User: How can a small helical protein grip a surface where exposed aromatic and aliphatic side chains lie among charges, many of them positive? Covering the greasy parts also means accommodating their charged neighbours. The target is WtpC, the ATP-binding protein of a molybdate/tungstate importer, and the binder has 94 residues.

Target: MSLIVQDLDVSFGPNTVISNLNFEMKSGDIVAIIGPSGCGKTTLLRAISGLLKPTKGTIVLDGENIEKQPCEQREVGMLFQRPVLFPFKDVLGNILFAYKRKKDANMDQVHSILGELGLTGKENQAIETLSGGEAQRVVLARALLTHPRLMLLDEPLSALDVDLRRKIAQEIRSILKARGIPAIHVTHDPAEASIIGDRVLHWKDLQSNAETLNEESPLQTQMIWEPTSDTANDSLDKETNDD

Starting binder: MSEEEKEVIIERLKEMIEEIDDAIDDDDDDDDKRTLIKKLMFLAIPVYAIEDDESPEEFISFLKRLDEISEKPKIDKSELEELKDIVEEFIDSL

A model of the two together, with the target as the first chain:
């Protein structure tokens, strides 16, 4: 098992967002998690990355407990919905930040990953001239060159148009599988999840959380089995059926 | 960014100030000092990515100042003292 999350709780003040969550994944697996915005998917990724402190539970990565380690020491890569690049550096300058020192840079690896991501010839391009898809590919290249033990993808494609999202989702899958890097990809788009994930999980199936302090709502669950729609994502995203 | 996320980042940045002080006291080599600066820059990425900040110039200025120090041929005590001031200012902006 590459990642094991056991009995995880995360709260914001008195509000528990994640309750008794258990999750595991094998080495090299890509797990896509579907659910509406604000349901707790991002909270899970931020807890694993070390940007949030869980109230209880354990996180084990490659046999090492990481829940008490600072985020920059966990060897976990994270892509955010908003790509962050250093605007005072070009594409190459941003990618070289993956290396501890510029002199440690393996330029064969750099050129190889640029080619895999369709960025060949853009090494000296200014960041402000990149498309949104190109910016995400540069951030992905930078993250991959750190040799992460786990990649966390937090709706990284949501700002892109539909055709580009699906193209880049396939590229992300291909490059992660080729490197054997396990990843968790959170999205509200079932098509994107099916493209990138080896497994597709629905957020509601991962935990009995505190999104409602009421009883469970079995009537809405019964309506989900309709084979013609993916209503679980729509209902959770709209927050109309969670209460 | 939630207050809980801010607290995690601020706490880590304050610990990094202590690591800067240790680097001054232990007279670390320049490569270890550059590694420390890169850690600070990577810690700022999630703040910028998550925060819909109305003042992106402050983030850009912070990162640019760190990068300029990291690119110097030598990183002496005066550079490390400047680094602490920059990090303290960044903490105050959060």
């Amino acid at each position: 098992m590459s990642l094991i999350v056991q009995d995880l709780d995360v709260s914001f003040g008195p509000n528990t967002v994640i309750s008794n969550l258990n999750f595991e994944m094998k080495s090299g697996d890509i797990v896509a998690i579907i659910g509406p915005s604000g349901c707790g998917k991002t909270t899970l990724l931020r807890a694993i990355s070390g940007l949030l402190k869980p109230t209880k539970g354990t996180i084990v990565l490659d046999g090492e407990n990481i829940e008490k380690q600072p985020c920059e020491q966990r060897e976990v890569g994270m892509l955010f919905q908003r790509p962050v690049l250093f605007p005072f550096k070009d594409v190459l300058g941003n990618i070289l930040f993956a290396y501890k020192r510029k002199k440690d840079a393996n330029m064969d690896q750099v050129h190889s990953i640029l080619g895999e991501l369709g960025l060949t010839g853009k090494e000296n391009q200014a960041i402000e001239t990149l498309s949104g898809g190109e910016a995400q590919r540069v951030v992905l290249a930078r993250a991959l060159l750190t040799h992460p033990r786990l990649m966390l993808l937090d709706e990284p494609l949501s700002a892109l148009d539909v055709d580009l999202r699906r193209k880049i989702a396939q590229e992300i899958r291909s490059i992660l599988k080729a490197r054997g890097i396990p990843a968790i990809h959170v999205t509200h788009d079932p098509a994107e999840a099916s493209i990138i994930g080896d497994r597709v999980l629905h957020w509601k199936d991962l935990q009995s959380n505190a999104e409602t302090l009421n009883e469970e709502s079995p009537l809405q669950t019964q309506m989900i089995w309709e084979p013609t729609s993916d209503t679980a994502n729509d209902s959770l995203d709209k927050e109309t059926n969670d209460d | 960014m939630s207050e809980e996320e801010k607290e995690v980042i601020i706490e880590r940045l304050k610990e990094m100030i202590e690591e800067i002080d240790d680097a001054i006291d232990d007279d670390d080599d320049d490569d270890d000092k550059r590694t420390l600066i890169k850690k600070l820059m990577f810690l700022a990425i999630p703040v910028y990515a998550i925060e819909d900040d109305e003042s992106p110039e402050e983030f850009i200025s912070f990162l640019k100042r760190l990068d300029e120090i990291s690119e110097k041929p030598k990183i002496d005590k005066s550079e490390l003292e400047e680094l602490k001031d920059i990090v303290e200012e960044f903490i105050d902006s959060l």

Reply: The binder lays three helices across that surface, the second running through the middle of the site. Nothing here comes from a lab: structures and outcomes alike are computed. Every swap is in the binder, and each mutant is built on and compared with the incumbent, the best design so far.

User: Would Met16Ala/Lys38Arg/Phe42Tyr/Ile50Val hurt the binder's grip?

Reply: Yes, it is predicted to weaken binding. In helix 2, Arg38 hydrogen-bonds to the target's backbone at Leu96 instead of Tyr99, and the shorter Val50 no longer reaches the target's Phe80. The binder's Tyr48 also loses a hydrogen bond to the target's Arg82. Positions 16 and 42 make little contact either way, so the cost may lie in those other changes.

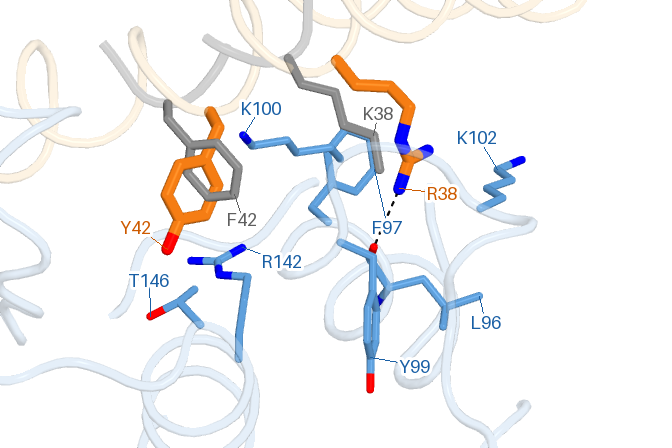
Lys38Arg and Phe42Tyr near the target's Leu96, Phe97 and Tyr99, with old side chains gray, new ones orange and target residues blue. These views use one predicted model apiece and draw its polar contacts as dashes; the text goes by what most predictions agree on, which may be fewer bonds.

User: Is Arg34His/Lys38Tyr/Leu43Ile/Glu79Asp a better binder than the incumbent?

Reply: Yes, it is predicted to be better, and it becomes the incumbent. His34 rests against the target's Lys100 and Arg101, where Arg34 had no lasting contact. Tyr38 leaves the target's Phe97 to lie along Ala98, Tyr99 and Lys100, hydrogen-bonding to the Ala98 backbone. Ile43 settles against the target's Glu72, while Asp79 stays off the interface. The binder's Asp30, Asp31 and Thr35 gain polar contacts too. Removing positive charge beside a basic loop plausibly helps, though no swap is isolated.

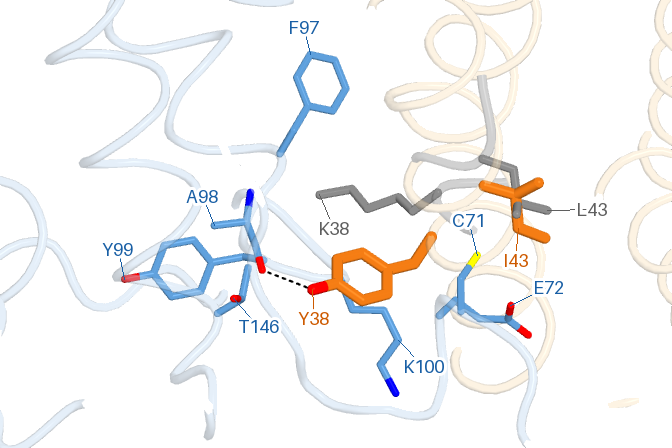
Lys38Tyr and Leu43Ile with the target's Glu72, Ala98, Tyr99 and Lys100.

User: Good or bad for binding: Glu5Pro/Arg12Glu/His34Phe/Phe42Leu?

Reply: Very bad, by prediction. In helix 1, Arg12 formed a salt bridge with the target's Glu72, and Glu12 puts a like charge there instead. Pro5 gives up the bridge to the target's Arg46 and may strain the helix. Phe34 loses the target's Lys100, and Leu42 its Cys71. Repulsion is a likely contributor.

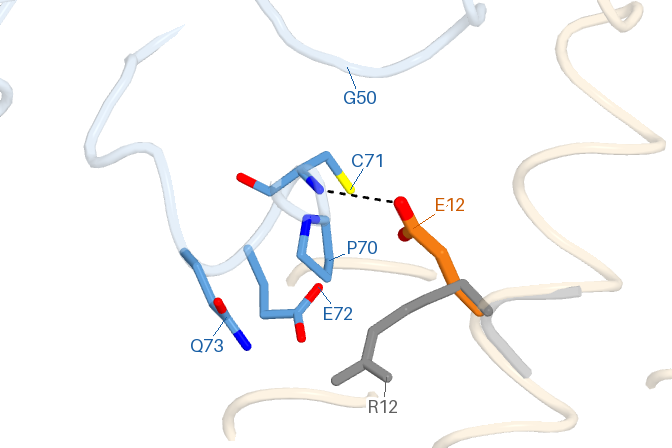
Arg12Glu beside the target's Pro70, Cys71 and Glu72.

User: Does Phe42Lys/Tyr48Phe/Glu71Arg make the binder stickier?

Reply: No, it is modelled as about equally sticky. Lys42 trades packing on the target's Cys71 for a hydrogen bond to the Glu72 backbone. Phe48 packs less on the target's Arg82 but keeps its backbone hydrogen bond there, which needs no hydroxyl. Arg71, in helix 3, replaces salt bridges to the target's Lys89 and Lys102 with a like charge near Lys89. Either those bridges matter little or another swap compensates.

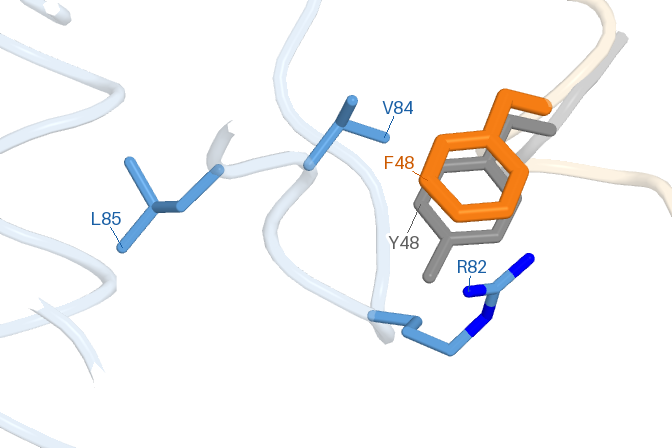
Tyr48Phe with the target's Arg82, Val84 and Leu85.

User: After Ser2Leu/Glu5Leu/Thr35Lys/Lys39Tyr, how well does it bind?

Reply: Probably about as well as before, the prediction says. Leu2 lets go of the target's Phe12, and Leu5 exchanges the Arg46 salt bridge for packing on the target's Leu51. Lys35 touches the target's Lys100 without threonine's hydrogen bond, while Tyr39 extends from the target's Glu72 to Gln73. New packing may offset the lost polar contacts.

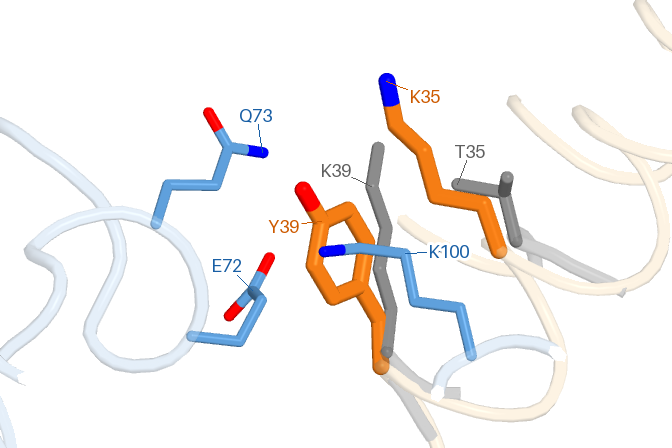
Lys39Tyr and Thr35Lys with the target's Glu72, Gln73 and Lys100.

User: Where does Glu4Gln/Tyr48Ile/Leu63Tyr/Asp67Asn stand relative to the incumbent?

Reply: Behind it in predicted binding. Neutral Asn67 loses aspartate's salt bridges to the target's Lys89 and Lys102, and Gln4 loses the hydrogen bond to the target's Gly13 backbone. Ile48 only grazes the target's Arg82 and leaves Val84, suggesting that a ring fits better there. Tyr63 meets the same target rings as leucine, Phe86 and Phe88.

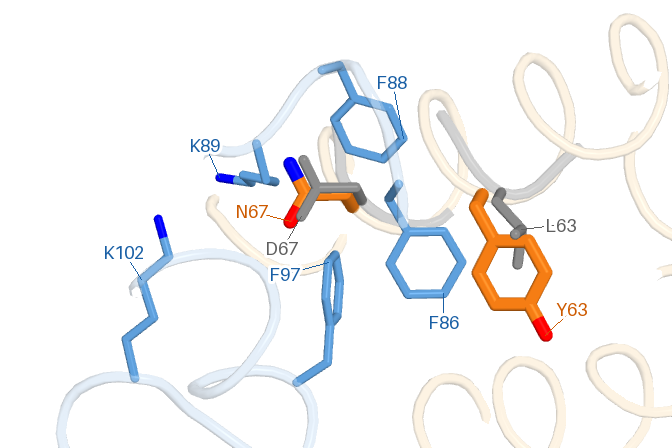
Asp67Asn and Leu63Tyr among the target's Phe86, Phe88, Lys89 and Lys102.

User: Would Glu4Lys/Asp30Gly/Asp31Ser/Lys64Leu weaken the grip?

Reply: Yes, the predicted loss is large. Gly30 and Ser31 abandon salt bridges to the target's Arg101 and Lys100, and the binder's Thr35 and Tyr38 lose their hydrogen bonds nearby. The acid pair may help hold helix 2 against that loop. Lys4 also drops the bond to the target's Gly13, while Leu64 keeps contact with the target's Phe88.

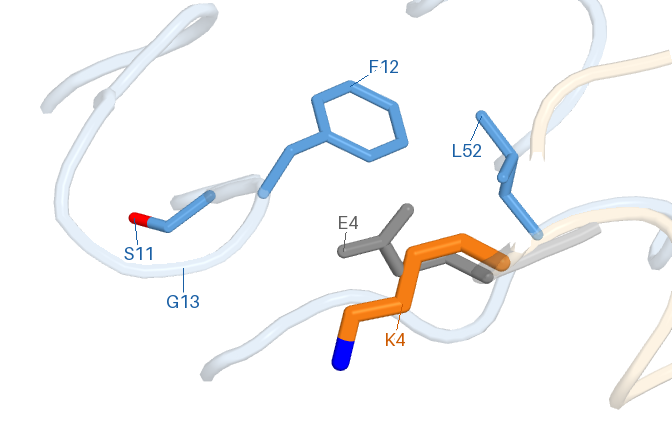
Glu4Lys next to the target's Phe12 and Gly13.

User: Does Ala49Gly/Leu63Lys/Glu71Lys bind better than the incumbent?

Reply: No, it is predicted to be far poorer, with no reliable bound arrangement from which to read new contacts. Ala49 sat against the target's Phe80, Leu63 against its Phe86 and Phe88, and Glu71 paired with its lysines. Since Arg71 was tolerated earlier, likelier causes are a charge among the rings or glycine loosening helix 2.

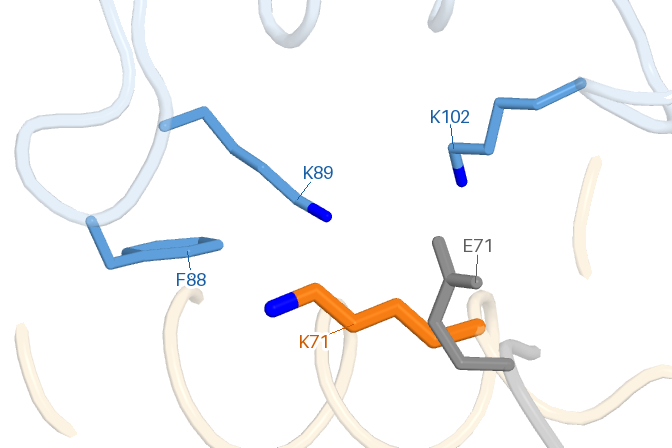
Glu71Lys laid onto the incumbent's pose, near the target's Phe88, Lys89 and Lys102.

User: Is Glu4Trp/His34Trp/Lys64Leu good or bad for binding?

Reply: Bad, according to the prediction. Trp4 still touches the target's Phe12 but loses the Gly13 hydrogen bond. Trp34 and Leu64 keep their predecessors' partners, yet the binder's Tyr38 loses both packing and hydrogen bonding with the target's Ala98. The bulky ring at 34, one helical turn away, may displace it.

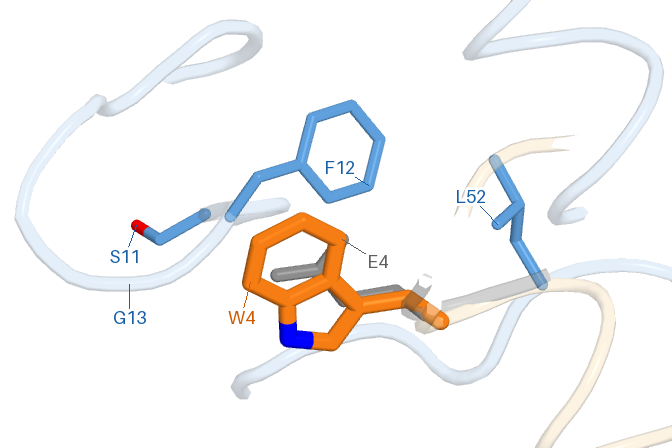
Glu4Trp by the target's Phe12, Gly13 and Leu52.

User: Is the binder stickier with Ser2Phe/Glu4Val/Lys64Met/Asp67Phe?

Reply: No, it is computed to be much less sticky. Phe67 packs against the target's Phe88, Lys89 and Phe97 but cannot form aspartate's salt bridges. Phe2 leaves the target's Phe12, Val4 loses the Gly13 bond, and Met64 stays on the target's Phe88. As with Asn67, the missing charge may matter, though both mutants also change Glu4.

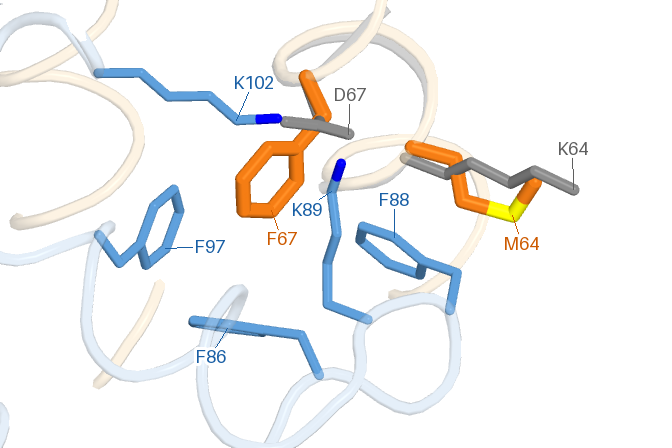
Asp67Phe and Lys64Met with the target's Phe88, Lys89, Phe97 and Lys102.

User: How well does it bind after Phe42Leu/Phe59Met/Ile60Leu?

Reply: It is expected to bind about as well as before. Leu42 keeps the target's Glu72 but not Cys71, and Leu60 keeps its Pro87 but not Phe88. Position 59 makes no lasting target contact with either side chain. These swaps preserve hydrophobic character, which may be enough here.

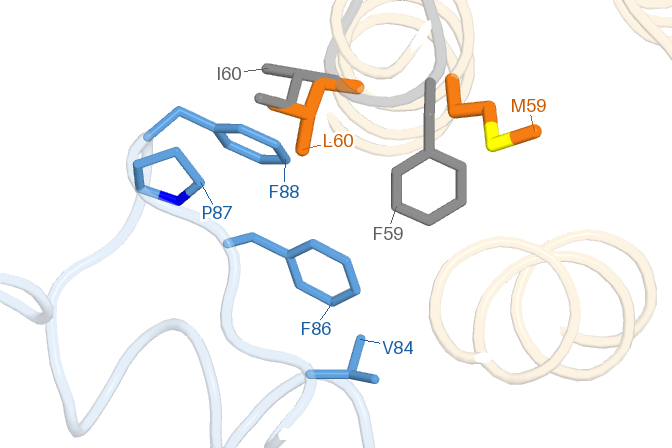
Ile60Leu and Phe59Met near the target's Phe86, Pro87 and Phe88.

User: Where does Ile45Phe/Ile60Leu/Leu63Arg/Lys64Gly rank against the incumbent?

Reply: Far behind in predicted binding, and no trustworthy complex emerges. The original residues all packed along the target's stretch from Val84 to Phe88. Leu60 was tolerated in the previous mutant, so suspicion falls on crowding by Phe45, a charge again at 63, or glycine destabilizing helix 3.

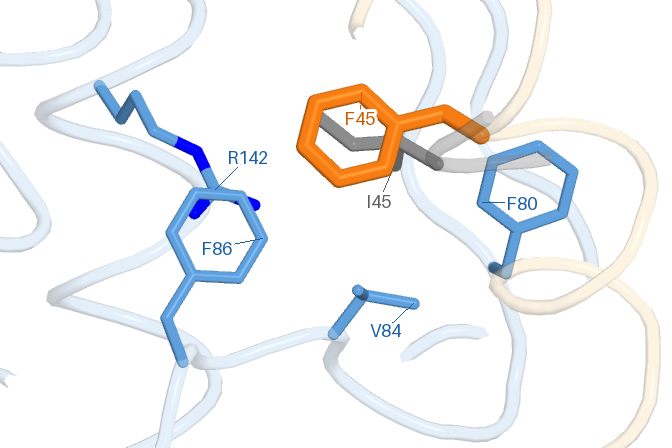
Ile45Phe laid onto the incumbent's pose, by the target's Phe80, Val84, Phe86 and Arg142.

User: Would Lys39Arg/Pro46Ser/Leu63Met hurt binding?

Reply: No, it is predicted to improve it, and this mutant becomes the incumbent. Met63 keeps the target's Phe86 and Phe88 and adds Phe97, perhaps because an unbranched, flexible chain fits among the rings. Arg39 reaches the target's Gln73 as well as Glu72. Ser46 keeps the target's Leu51 but loses Phe80, and removing proline may relax helix 2, whose Tyr48 and Ile50 gain packing. The credit cannot be divided among the swaps.

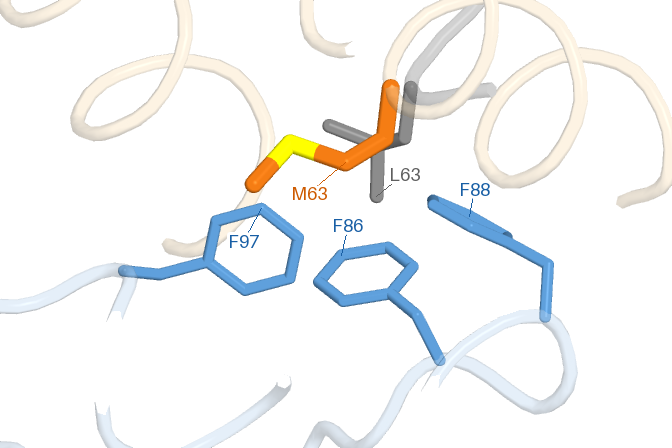
Leu63Met among the target's Phe86, Phe88 and Phe97.

User: Is Glu5Asp/Asp31Phe/His34Phe/Glu71Trp the better binder?

Reply: No, it is modelled as much poorer. The shorter Asp5 only brushes the target's Arg46, and Trp71 replaces salt bridges with packing on the target's Leu96 and Lys102. Both positions tolerated swaps earlier, which points toward helix 2. There Phe31 loses its bridges to the target's Lys100 and Arg101, Phe34 loses Lys100, and the binder's Thr35 and Tyr38 lose their hydrogen bonds.

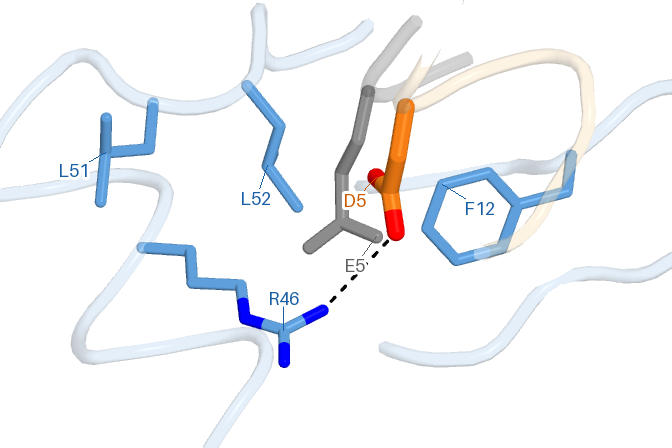
Glu5Asp with the target's Phe12, Arg46 and Leu52.

User: Good or bad: Val8Asp/Met63Phe/Lys64Ile?

Reply: Very bad for predicted binding. Val8 lay against the target's Leu51, Leu52 and Lys53. Asp8 gains a hydrogen bond to the Lys53 backbone but loses Leu51, and a charge on this greasy patch is probably costly to strip of water. Rigid Phe63 loses the target's Phe97, while Ile64 still touches its Phe88.

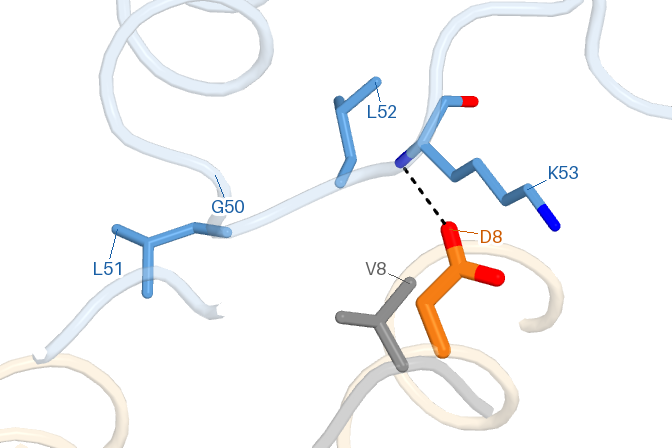
Val8Asp against the target's Leu51, Leu52 and Lys53.

User: Which design comes out best overall?

Reply: The one carrying Arg34His/Lys38Tyr/Lys39Arg/Leu43Ile/Pro46Ser/Leu63Met/Glu79Asp. It is predicted to bind better than the start, with a confidently modelled interface.

Final binder: MSEEEKEVIIERLKEMIEEIDDAIDDDDDDDDKHTLIYRLMFIAISVYAIEDDESPEEFISFMKRLDEISEKPKIDKSDLEELKDIVEEFIDSL

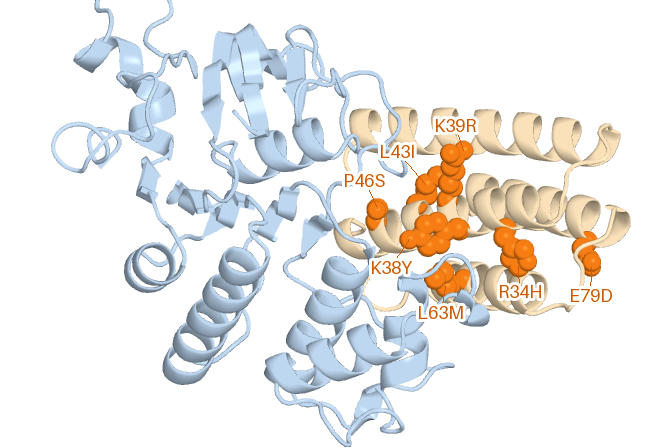
The whole final complex, with the target pale blue, the binder pale orange and side chains that differ from the start as orange spheres.

User: So what does this target want from a binder?

Reply: The predictions favor nonpolar packing bordered by matched charges, though grouped swaps make each preference an inference. The binder's Val8, Ile45, Ala49, Ile50 and Met63 cover the target's Leu51, Phe80, Val84 and Phe86, with flexible Met63 also reaching Phe88 and Phe97. An aromatic ring suits binder position 48, and serine appears acceptable in place of Pro46.

For the target's loop from Ala98 to Arg101, they favor the binder's Asp30, Asp31, a compact His34 and a hydrogen-bonding Tyr38. The target's Glu72 suits arginines at binder positions 12 and 39, and its Lys89 suits Asp67. Binder positions 5, 42, 60 and 71 allow some variation.

Every mutant altering the binder's Glu4 or Lys64 fares worse, although the contacts do not explain a need for lysine. The predictions argue against charges at 8 or 63, an acid at 12, larger rings at 34, rings at 45 or 63, glycine within the contact helices, and removing the acids that face the target's basic loop.